# Editing a nanobody against a DUF3253 domain protein

Target sequence: MDDILIAMCADVGAEKTIDPIAAAKAAGEARGGDELAWRSLLTEVRQTAVGLARQGKLVIYRKGKPADPDDFRGVYRIGLPRSE

Starting nanobody (VHH), 126 residues: QVQLVESGGGSVQAGGSLRLSCAASGNLLKFNLVGWFRQAPGKEREGVAALLITEGAHYYADSVKGRFTVSLDNAKNTVYLQMNSLKPEDTALYYCAARQPSPSEDDPSSGGKWYWGQGTQVTVSA

The two are predicted to dock like this:
């Protein structure tokens, strides 16, 4: 899961973010699941994104702004840390 | 379209070594992730080892860390998996996989594409 999230975030670049649903779909396919397997992976995507954000490798974004990985709710996106 | 062809599978005794090869018909540097997955009967397919092309990072499942090594030979357009200290639990069908990035990876209705080999069987006897 870590590898998929990092690869997808790097691929879109630091100026963009990815949707957790897109990450879950990529992981579901990699695990041999059907088109709906991603639905059960959303919790794992969130936990993985939080873990990577705590390590400083990725950032949780809400409404285009960095969010606290330990204290956020609702719709979020995942991206690379930005140097600004 | 990219084709991936695995080779090097076989039967070995526990503690033995095997080297899997994955030859690609297209340039592997166009992918963002290239690596190895495995599936044992009745189990979900799991990631074993991956090379992040853009980042240059290597990832390993906890169960294979220190025993398996993924590498890329760019001149041969081939990904390798060196498997040492093999255990019966490593018995599985091993797949080479590559993920082609999508221009719209940030869109939930759009995603990259996974390319898969046919698989090569690895059997480790106790």
């Amino acid at each position: 899961m870590d590898d998929i999230l990092i690869a997808m975030c790097a691929d879109v670049g630091a100026e963009k973010t990815i949707d957790p649903i897109a990450a879950a779909k990529a992981a579901g396919e990699a695990r041999g699941g059907d088109e709906l397997a991603w639905r059960s992976l959303l919790t794992e995507v969130r936990q993985t994104a939080v873990g990577l954000a705590r390590q400083g490798k990725l950032v949780i974004y809400r409404k285009g702004k960095p969010a606290d990985p330990d204290d956020f709710r609702g719709v979020y996106r995942i991206g690379l840390p930005r140097s600004e | 379209q990219v084709q991936l062809v695995e080779s090097g599978g076989g039967s070995v005794q526990a503690g033995g070594s095997l080297r899997l090869s994955c030859a690609a018909s297209g340039n592997l540097l166009k992918f963002n992730l290239v690596g190895w997955f495995r599936q044992a009967p009745g189990k979900e397919r799991e990631g074993v080892a991956a090379l992040l092309i853009t980042e240059g990072a290597h990832y390993y499942a906890d169960s294979v860390k220190g025993r398996f090594t993924v590498s890329l030979d760019n001149a041969k357009n081939t990904v390798y998996l060196q498997m040492n200290s093999l255990k019966p639990e490593d018995t599985a069908l091993y797949y080479c996989a590559a993920r082609q990035p999508s221009p719209s990876e940030d869109d939930p209705s759009s995603g990259g594409k996974w390319y898969w080999g046919q698989g090569t069987q690895v059997t480790v006897s106790a």

The target was a DUF3253 domain-containing protein from Methylovirgula sp. 4M-Z18. The site took in its N-terminal helix from D2 to V12, the loop from K16 to D19 and a helical stretch from A22 to R31, along with a few other residues such as R77. Both chains are numbered sequentially, without an antibody numbering scheme.

All structures and effects described here are a model's predictions, plausible but untested by experiment. Each candidate was made from the best design so far, called the parent, and compared with it. Edits always refer to binder residues. The first parent was the starting nanobody, which the model could not place on the target with confidence.

## CDR2 and CDR3

Under A50→I and D106→F, the predicted affinity moved downward. The edits enlarged a small CDR2 side chain and replaced a CDR3 acid with an aromatic ring. Neither parent nor candidate had a reliable binding position, so no contact could account for the decline, and both edits were dropped.

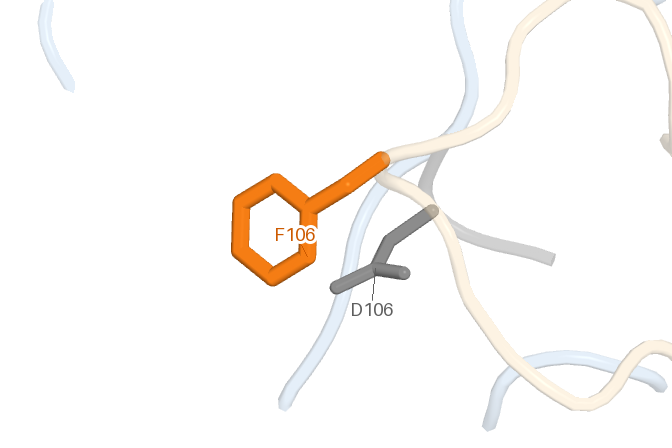
D106→F, with the old binder laid onto the new pose and no target residue near enough to draw; close-ups show the old side chain in gray, the new one in orange and target residues in blue. Throughout, dashed lines are the polar contacts of just the one model drawn; the text goes by what most predictions agree on, which may be fewer bonds.

The next candidate carried L52→R, and the verdict was a predicted loss. A compact hydrophobic side chain in CDR2 became long and positively charged. Although the site was rich in acids, this added charge did not settle the binder's position, and L52 stayed.

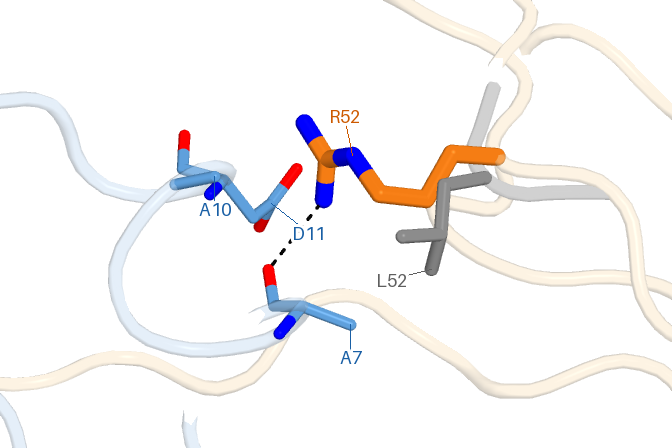
L52→R near target A7, A10 and D11, with the old binder laid onto the new pose.

Adding S102→T was expected to make binding about the same. Threonine kept the hydroxyl at this CDR3 position and added only a methyl group. The placement remained uncertain, and the parent was retained.

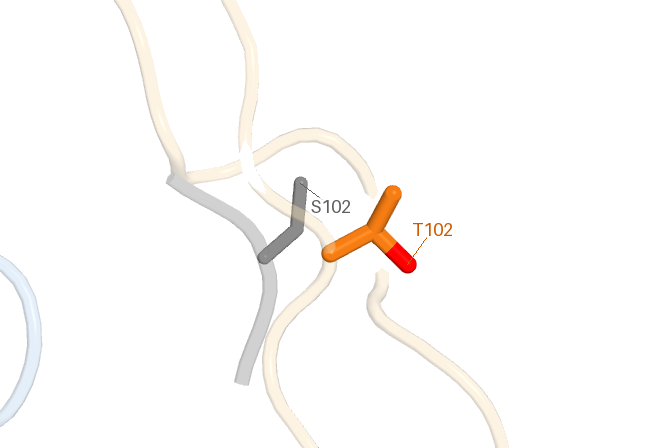
S102→T, with no target residue near enough to draw.

P101→D with P108→K left the nanobody a weaker predicted binder. Two CDR3 prolines gave way to charged residues. Losing their rings may have loosened the loop, but there was no dependable complex in which to check this, and the pair was discarded.

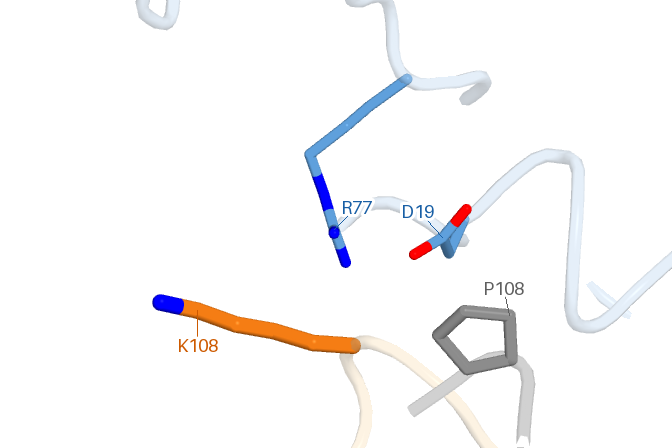
P108→K near target D19 and R77, with the old binder laid onto the new pose.

## Across the three binding loops

With L33→V and Y59→T, the modelled affinity fell. Both edits, in CDR1 and CDR2 respectively, substituted smaller, β-branched side chains. They offered less surface for packing, although the unresolved docking left the actual cause open. Neither was kept.

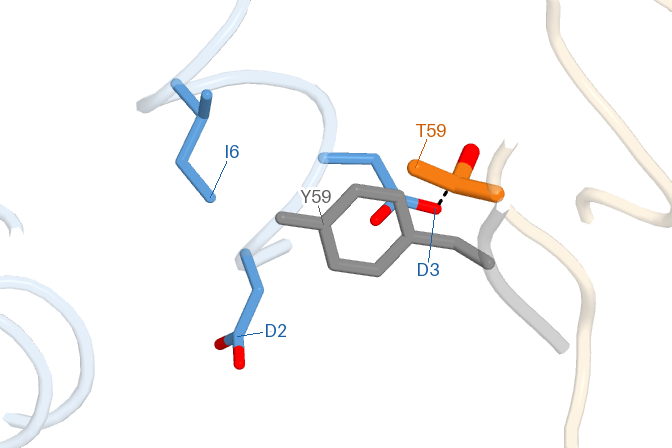
Y59→T near target D2, D3 and I6.

For L52→F, the computed verdict was a loss. This CDR2 edit preserved hydrophobic character but introduced a larger, flat ring, and the complex stayed ill defined. Since arginine had also fared worse than leucine, the position seemed to require more than hydrophobicity or added length.

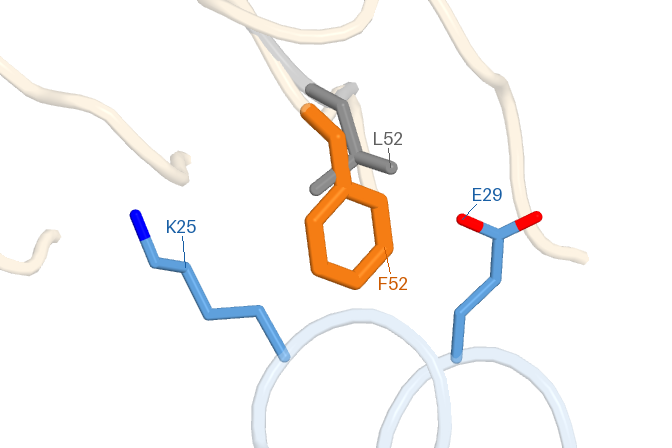
L52→F near target K25 and E29, with the old binder laid onto the new pose.

Introducing R99→M was predicted to weaken binding. Methionine preserved a long, flexible side chain near the start of CDR3 but removed the charge and hydrogen-bond donors. No trustworthy contacts showed which property mattered, and R99 was retained.

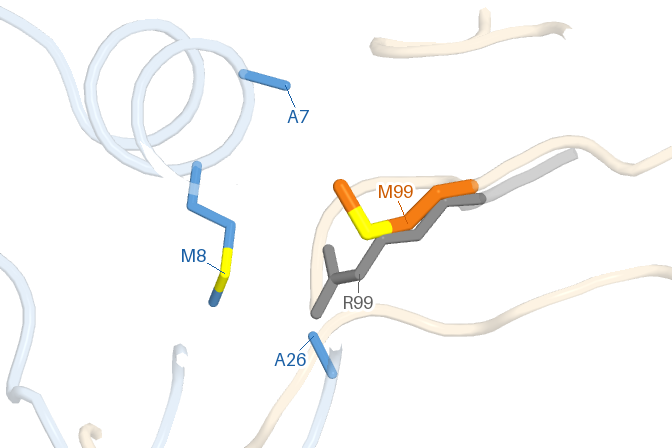
R99→M near target A7, M8 and A26.

L52→Y with D106→G made the nanobody a poorer binder in the model. CDR2 received a polar aromatic ring, while CDR3 lost an acid and gained backbone freedom. The binder still lacked a settled orientation, the two effects could not be separated, and the parent stood.

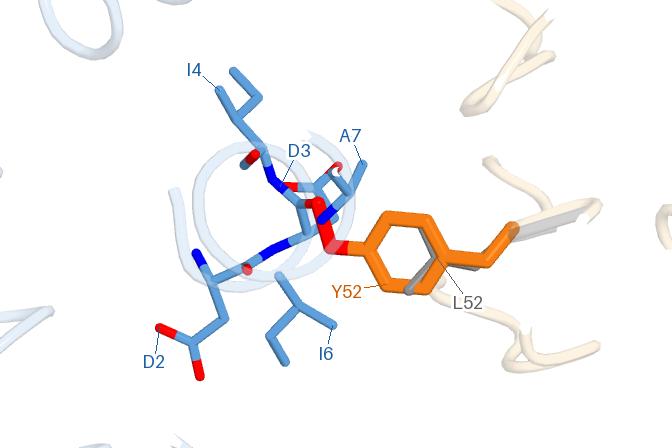
L52→Y near target D2, D3, I4, I6 and A7.

Under D107→W, the predicted affinity hardly moved. Exchanging a small CDR3 acid for the largest aromatic side chain was a drastic chemical change, yet it produced no convincing placement. The edit was not carried forward.

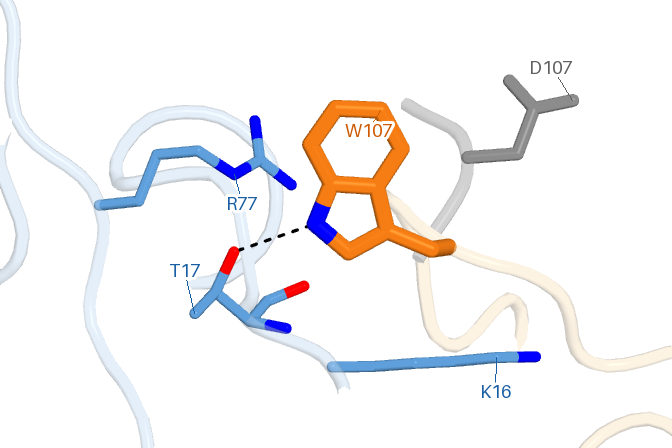
D107→W near target K16, T17 and R77, with the old binder laid onto the new pose.

The pair L52→I and W114→D came next, and the verdict was a predicted loss. The first edit merely shifted a branch point in CDR2, whereas the second replaced a broad CDR3 ring with a small acid. The latter was the harsher substitution, but without a defined interface neither could be singled out. Both were set aside.

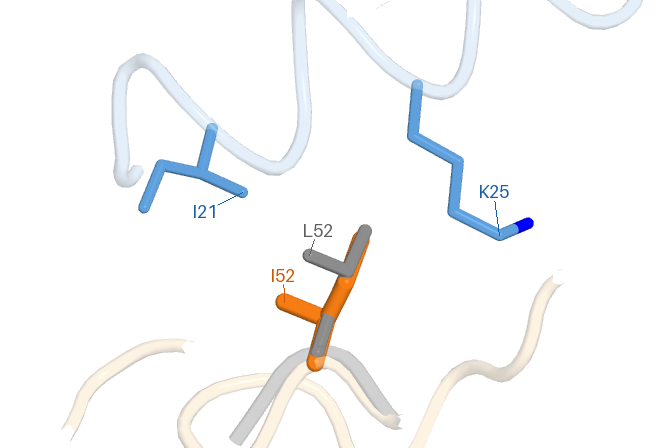
L52→I near target I21 and K25, with the old binder laid onto the new pose.

Adding Y59→K and E105→F was expected to make binding weaker. CDR2 traded a ring for a positive charge, and CDR3 traded a negative charge for a ring. The shift toward positive net charge did not resolve where the binder sat, and the parent was unchanged.

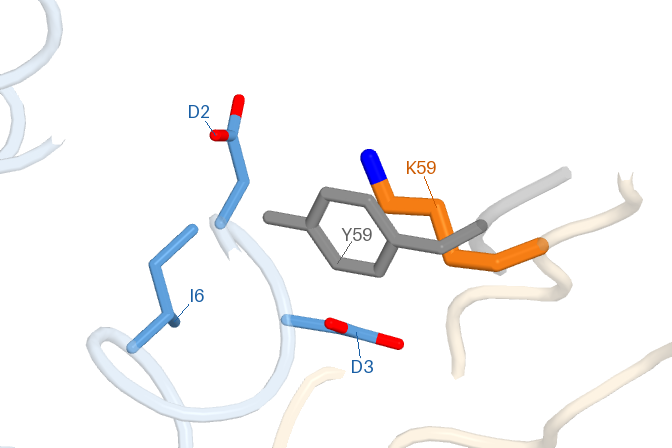
Y59→K near target D2, D3 and I6.

## CDR1 and the other loops

L33→I with L52→N left the nanobody a weaker predicted binder. A CDR1 leucine changed shape and a CDR2 leucine became polar, with no credible pose to explain the result. The pair was dropped. Every candidate that replaced L52 had fared worse, though only the arginine and phenylalanine edits had been tried alone.

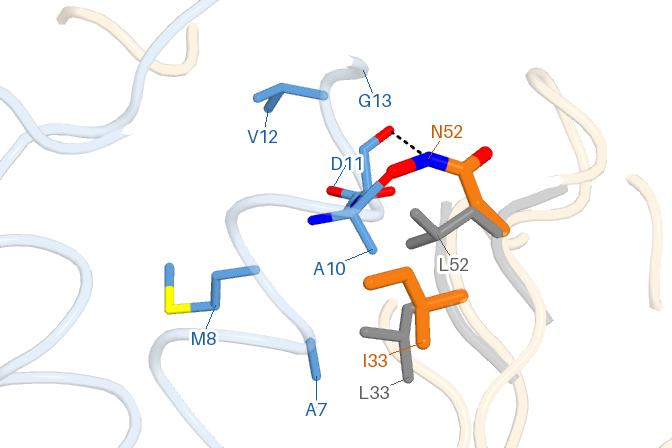
L52→N and L33→I near target A7, M8, A10, D11 and V12, with the old binder laid onto the new pose.

Under N32→Q, the predicted affinity moved upward. The model now placed the binder with confidence, and Q32 in CDR1 rested against target D11 on the N-terminal helix. Glutamine carries the same amide as asparagine on a chain one methylene longer, so the extra reach may have helped it meet the helix. This candidate became the parent.

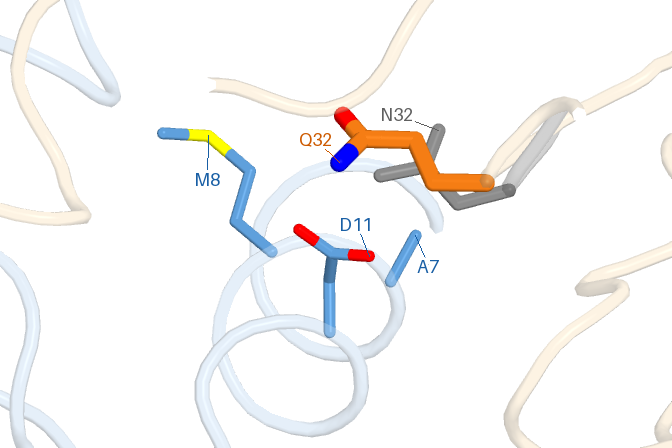
N32→Q near target A7, M8 and D11.

For P101→R, the verdict was a predicted gain. In the parent, this CDR3 proline had simply lain against target D11. Arginine kept that contact and added a salt bridge, its positive guanidinium complementing the carboxylate.

The surrounding contacts changed too. Binder Q32 gained a hydrogen bond to target D11 and packed against target M8, while the backbone of binder S102 also hydrogen-bonded to D11. The benefit plausibly came from CDR1 and CDR3 converging on one acid. The new parent carried both Q32 and R101.

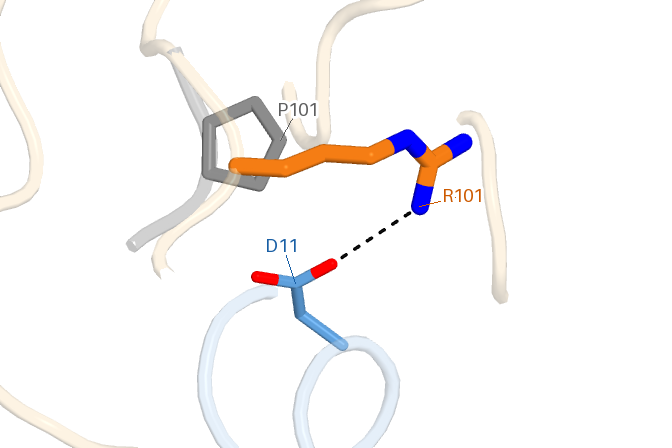
P101→R beside target D11.

Adding T54→R was expected to make binding much weaker. In CDR2, T54 had packed against target A10. Arginine preserved that contact and hydrogen-bonded to the backbone of target A10 and D11, and binder L52 gained contact with target A7.

Elsewhere, however, binder P108 lost its contacts with target V12 and K16, and binder S109 lost target I18. One reading was that accommodating the long side chain shifted the binder at the expense of CDR3. New local hydrogen bonds were no guarantee of a better interface, and T54 stayed.

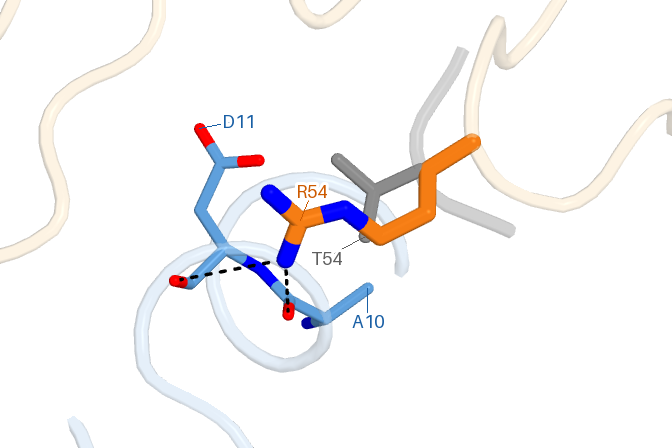
T54→R beside target A10 and D11.

Q32→Y with L33→K left the nanobody a far weaker predicted binder. In the parent, Q32 had touched target M8 and D11 and hydrogen-bonded to the latter, while L33 lay across target D3, I4 and A7. The candidate could no longer be placed reliably. A bulky ring may have been a poor substitute for the amide, or lysine may have been ill suited to the partly nonpolar patch around I4 and A7. The pair did not distinguish these possibilities and was discarded.

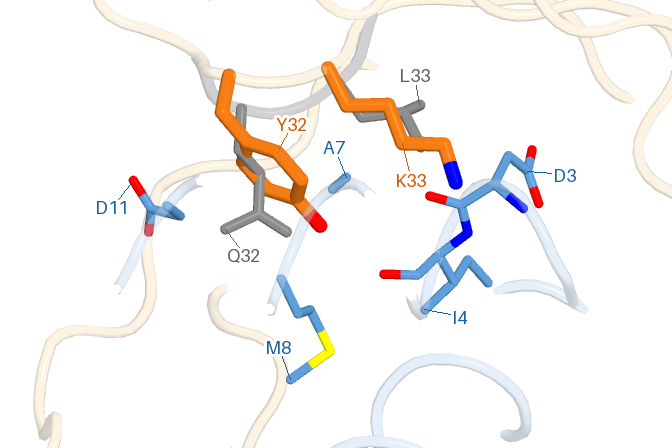
Q32→Y and L33→K near target D3, I4, A7, M8 and D11, with the candidate laid onto the parent's pose.

## The C-terminal half of CDR3

With Q32→P and W114→F, the modelled affinity moved downward. Proline still touched target D11 but had no amide for the hydrogen bond, and it lost target M8. In CDR3, W114 had packed on target I4, E29 and A30 and hydrogen-bonded to the backbone of target A26. F114 gave up that bond but packed on all four residues, and its own backbone hydrogen-bonded to E29.

Binder R99 also lost contact with target A26, S102 lost its backbone hydrogen bond to target D11, and S109 lost one to the backbone of target D19. The thinner network around D11 was a plausible cause, though neither edit was isolated. The parent was kept.

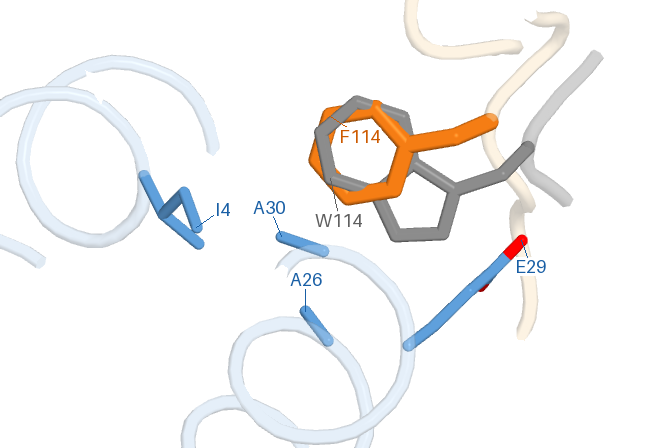
W114→F among target I4, A26, E29 and A30.

The candidate with G112→F returned a predicted loss. This CDR3 glycine had made no persistent contact with the target, and the new ring reached target M8. Meanwhile binder P108 came away from target V12 and K16, and binder S109 from target I18. The ring, or the loss of glycine's backbone freedom, may have reshaped the loop at a cost greater than the new contact was worth. G112 remained.

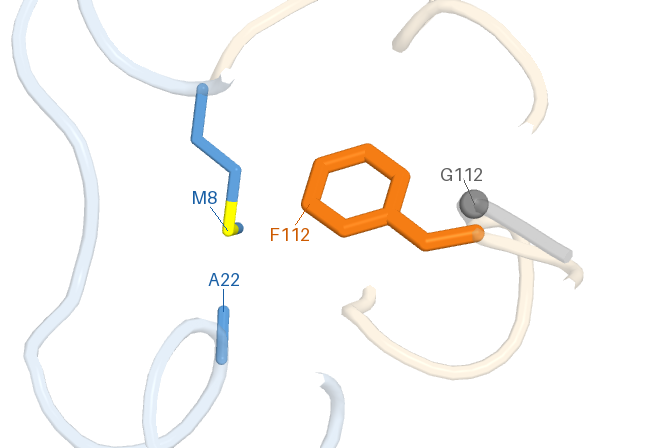
G112→F near target M8 and A22.

Adding P108→D and W114→F was expected to make binding tighter. Where P108 had rested on target V12 and K16, D108 lay against target I18 and A22, close to the like charge of target D19. F114 kept the tryptophan's packing on target I4, E29 and A30. The hydrogen bond to the A26 backbone was lost, and one formed from the F114 backbone to E29.

Framework E44 gained a salt bridge with target R31, binder R99 gained packing on target M8, and binder S102 added a hydrogen bond to target D11. In exchange, Q32 lost contact with M8, R99 with A26, and R101 its packing on D11. Since an acid beside D19 should be unfavorable in itself, the improvement more likely reflected this wider rearrangement. W114→F had now appeared in both a worse and a better candidate, so neither edit could take the credit alone. Both were carried forward.

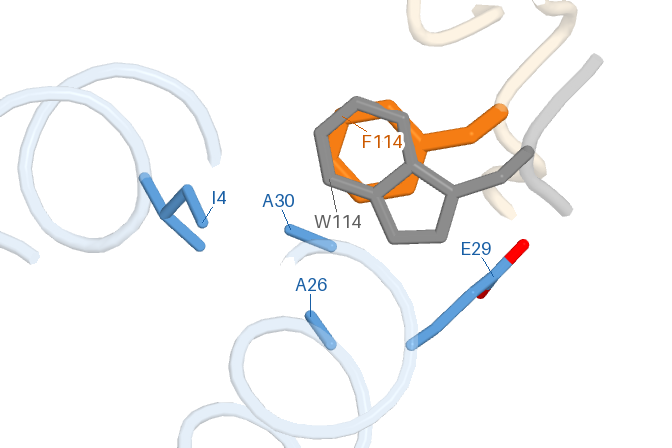
W114→F among target I4, A26, E29 and A30, in the candidate that also carried P108→D.

## The assembled interface

That candidate was the best overall, combining N32→Q, P101→R, P108→D and W114→F. Its predicted binding was far better than that of the starting nanobody, although the model had only moderate confidence in the interface.

Final sequence: QVQLVESGGGSVQAGGSLRLSCAASGNLLKFQLVGWFRQAPGKEREGVAALLITEGAHYYADSVKGRFTVSLDNAKNTVYLQMNSLKPEDTALYYCAARQRSPSEDDDSSGGKFYWGQGTQVTVSA

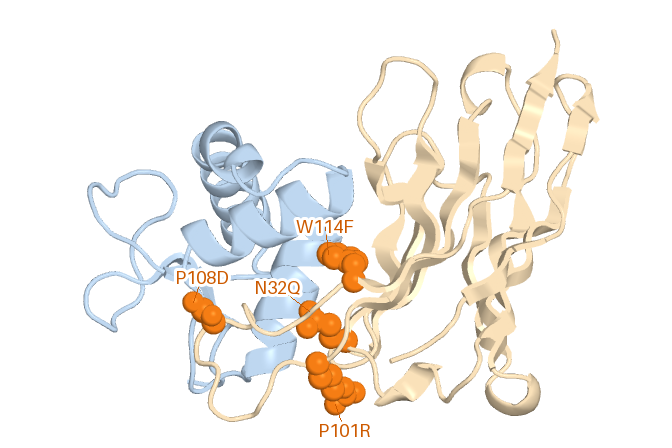
The whole final complex, with the target in pale blue, the binder in pale orange and the side chains that differ from the start as orange spheres.

## What the predictions favored at this site

The predictions favored several polar partners around target D11. In the final model, binder Q32, S102 and S109 all hydrogen-bonded to it, suggesting a need for a glutamine-length amide and small hydroxyl side chains. Arginine at binder position 101 helped when introduced, though it made no steady contact in the final model.

The rest of the N-terminal helix favored packing by residues the nanobody already had. Binder L33 covered target D3 and A7, L52 covered D3 and I6, and Y59 met D2 and D3. Binder T54 sat on target A10, E55 on I6 and R99 on M8. Leucine at 52, threonine at 54 and arginine at 99 each outperformed the single replacements tried.

Around target A30, the model favored aromatic surface, supplied by binder F114 and framework F37 and W116, while framework R45 hydrogen-bonded to the A30 backbone. Binder acids met the target's basic residues, E44 pairing with R31 and D107 with K16. Binder D108 belonged to the best combination, but its closeness to target D19 remained a possible liability.

The predictions argued against arginine at binder position 54, arginine or phenylalanine at 52, and phenylalanine in place of G112. They also disfavored candidates that gave up the Q32 amide, although those carried other edits too. An added contact was favored only when the rest of the interface could accommodate it.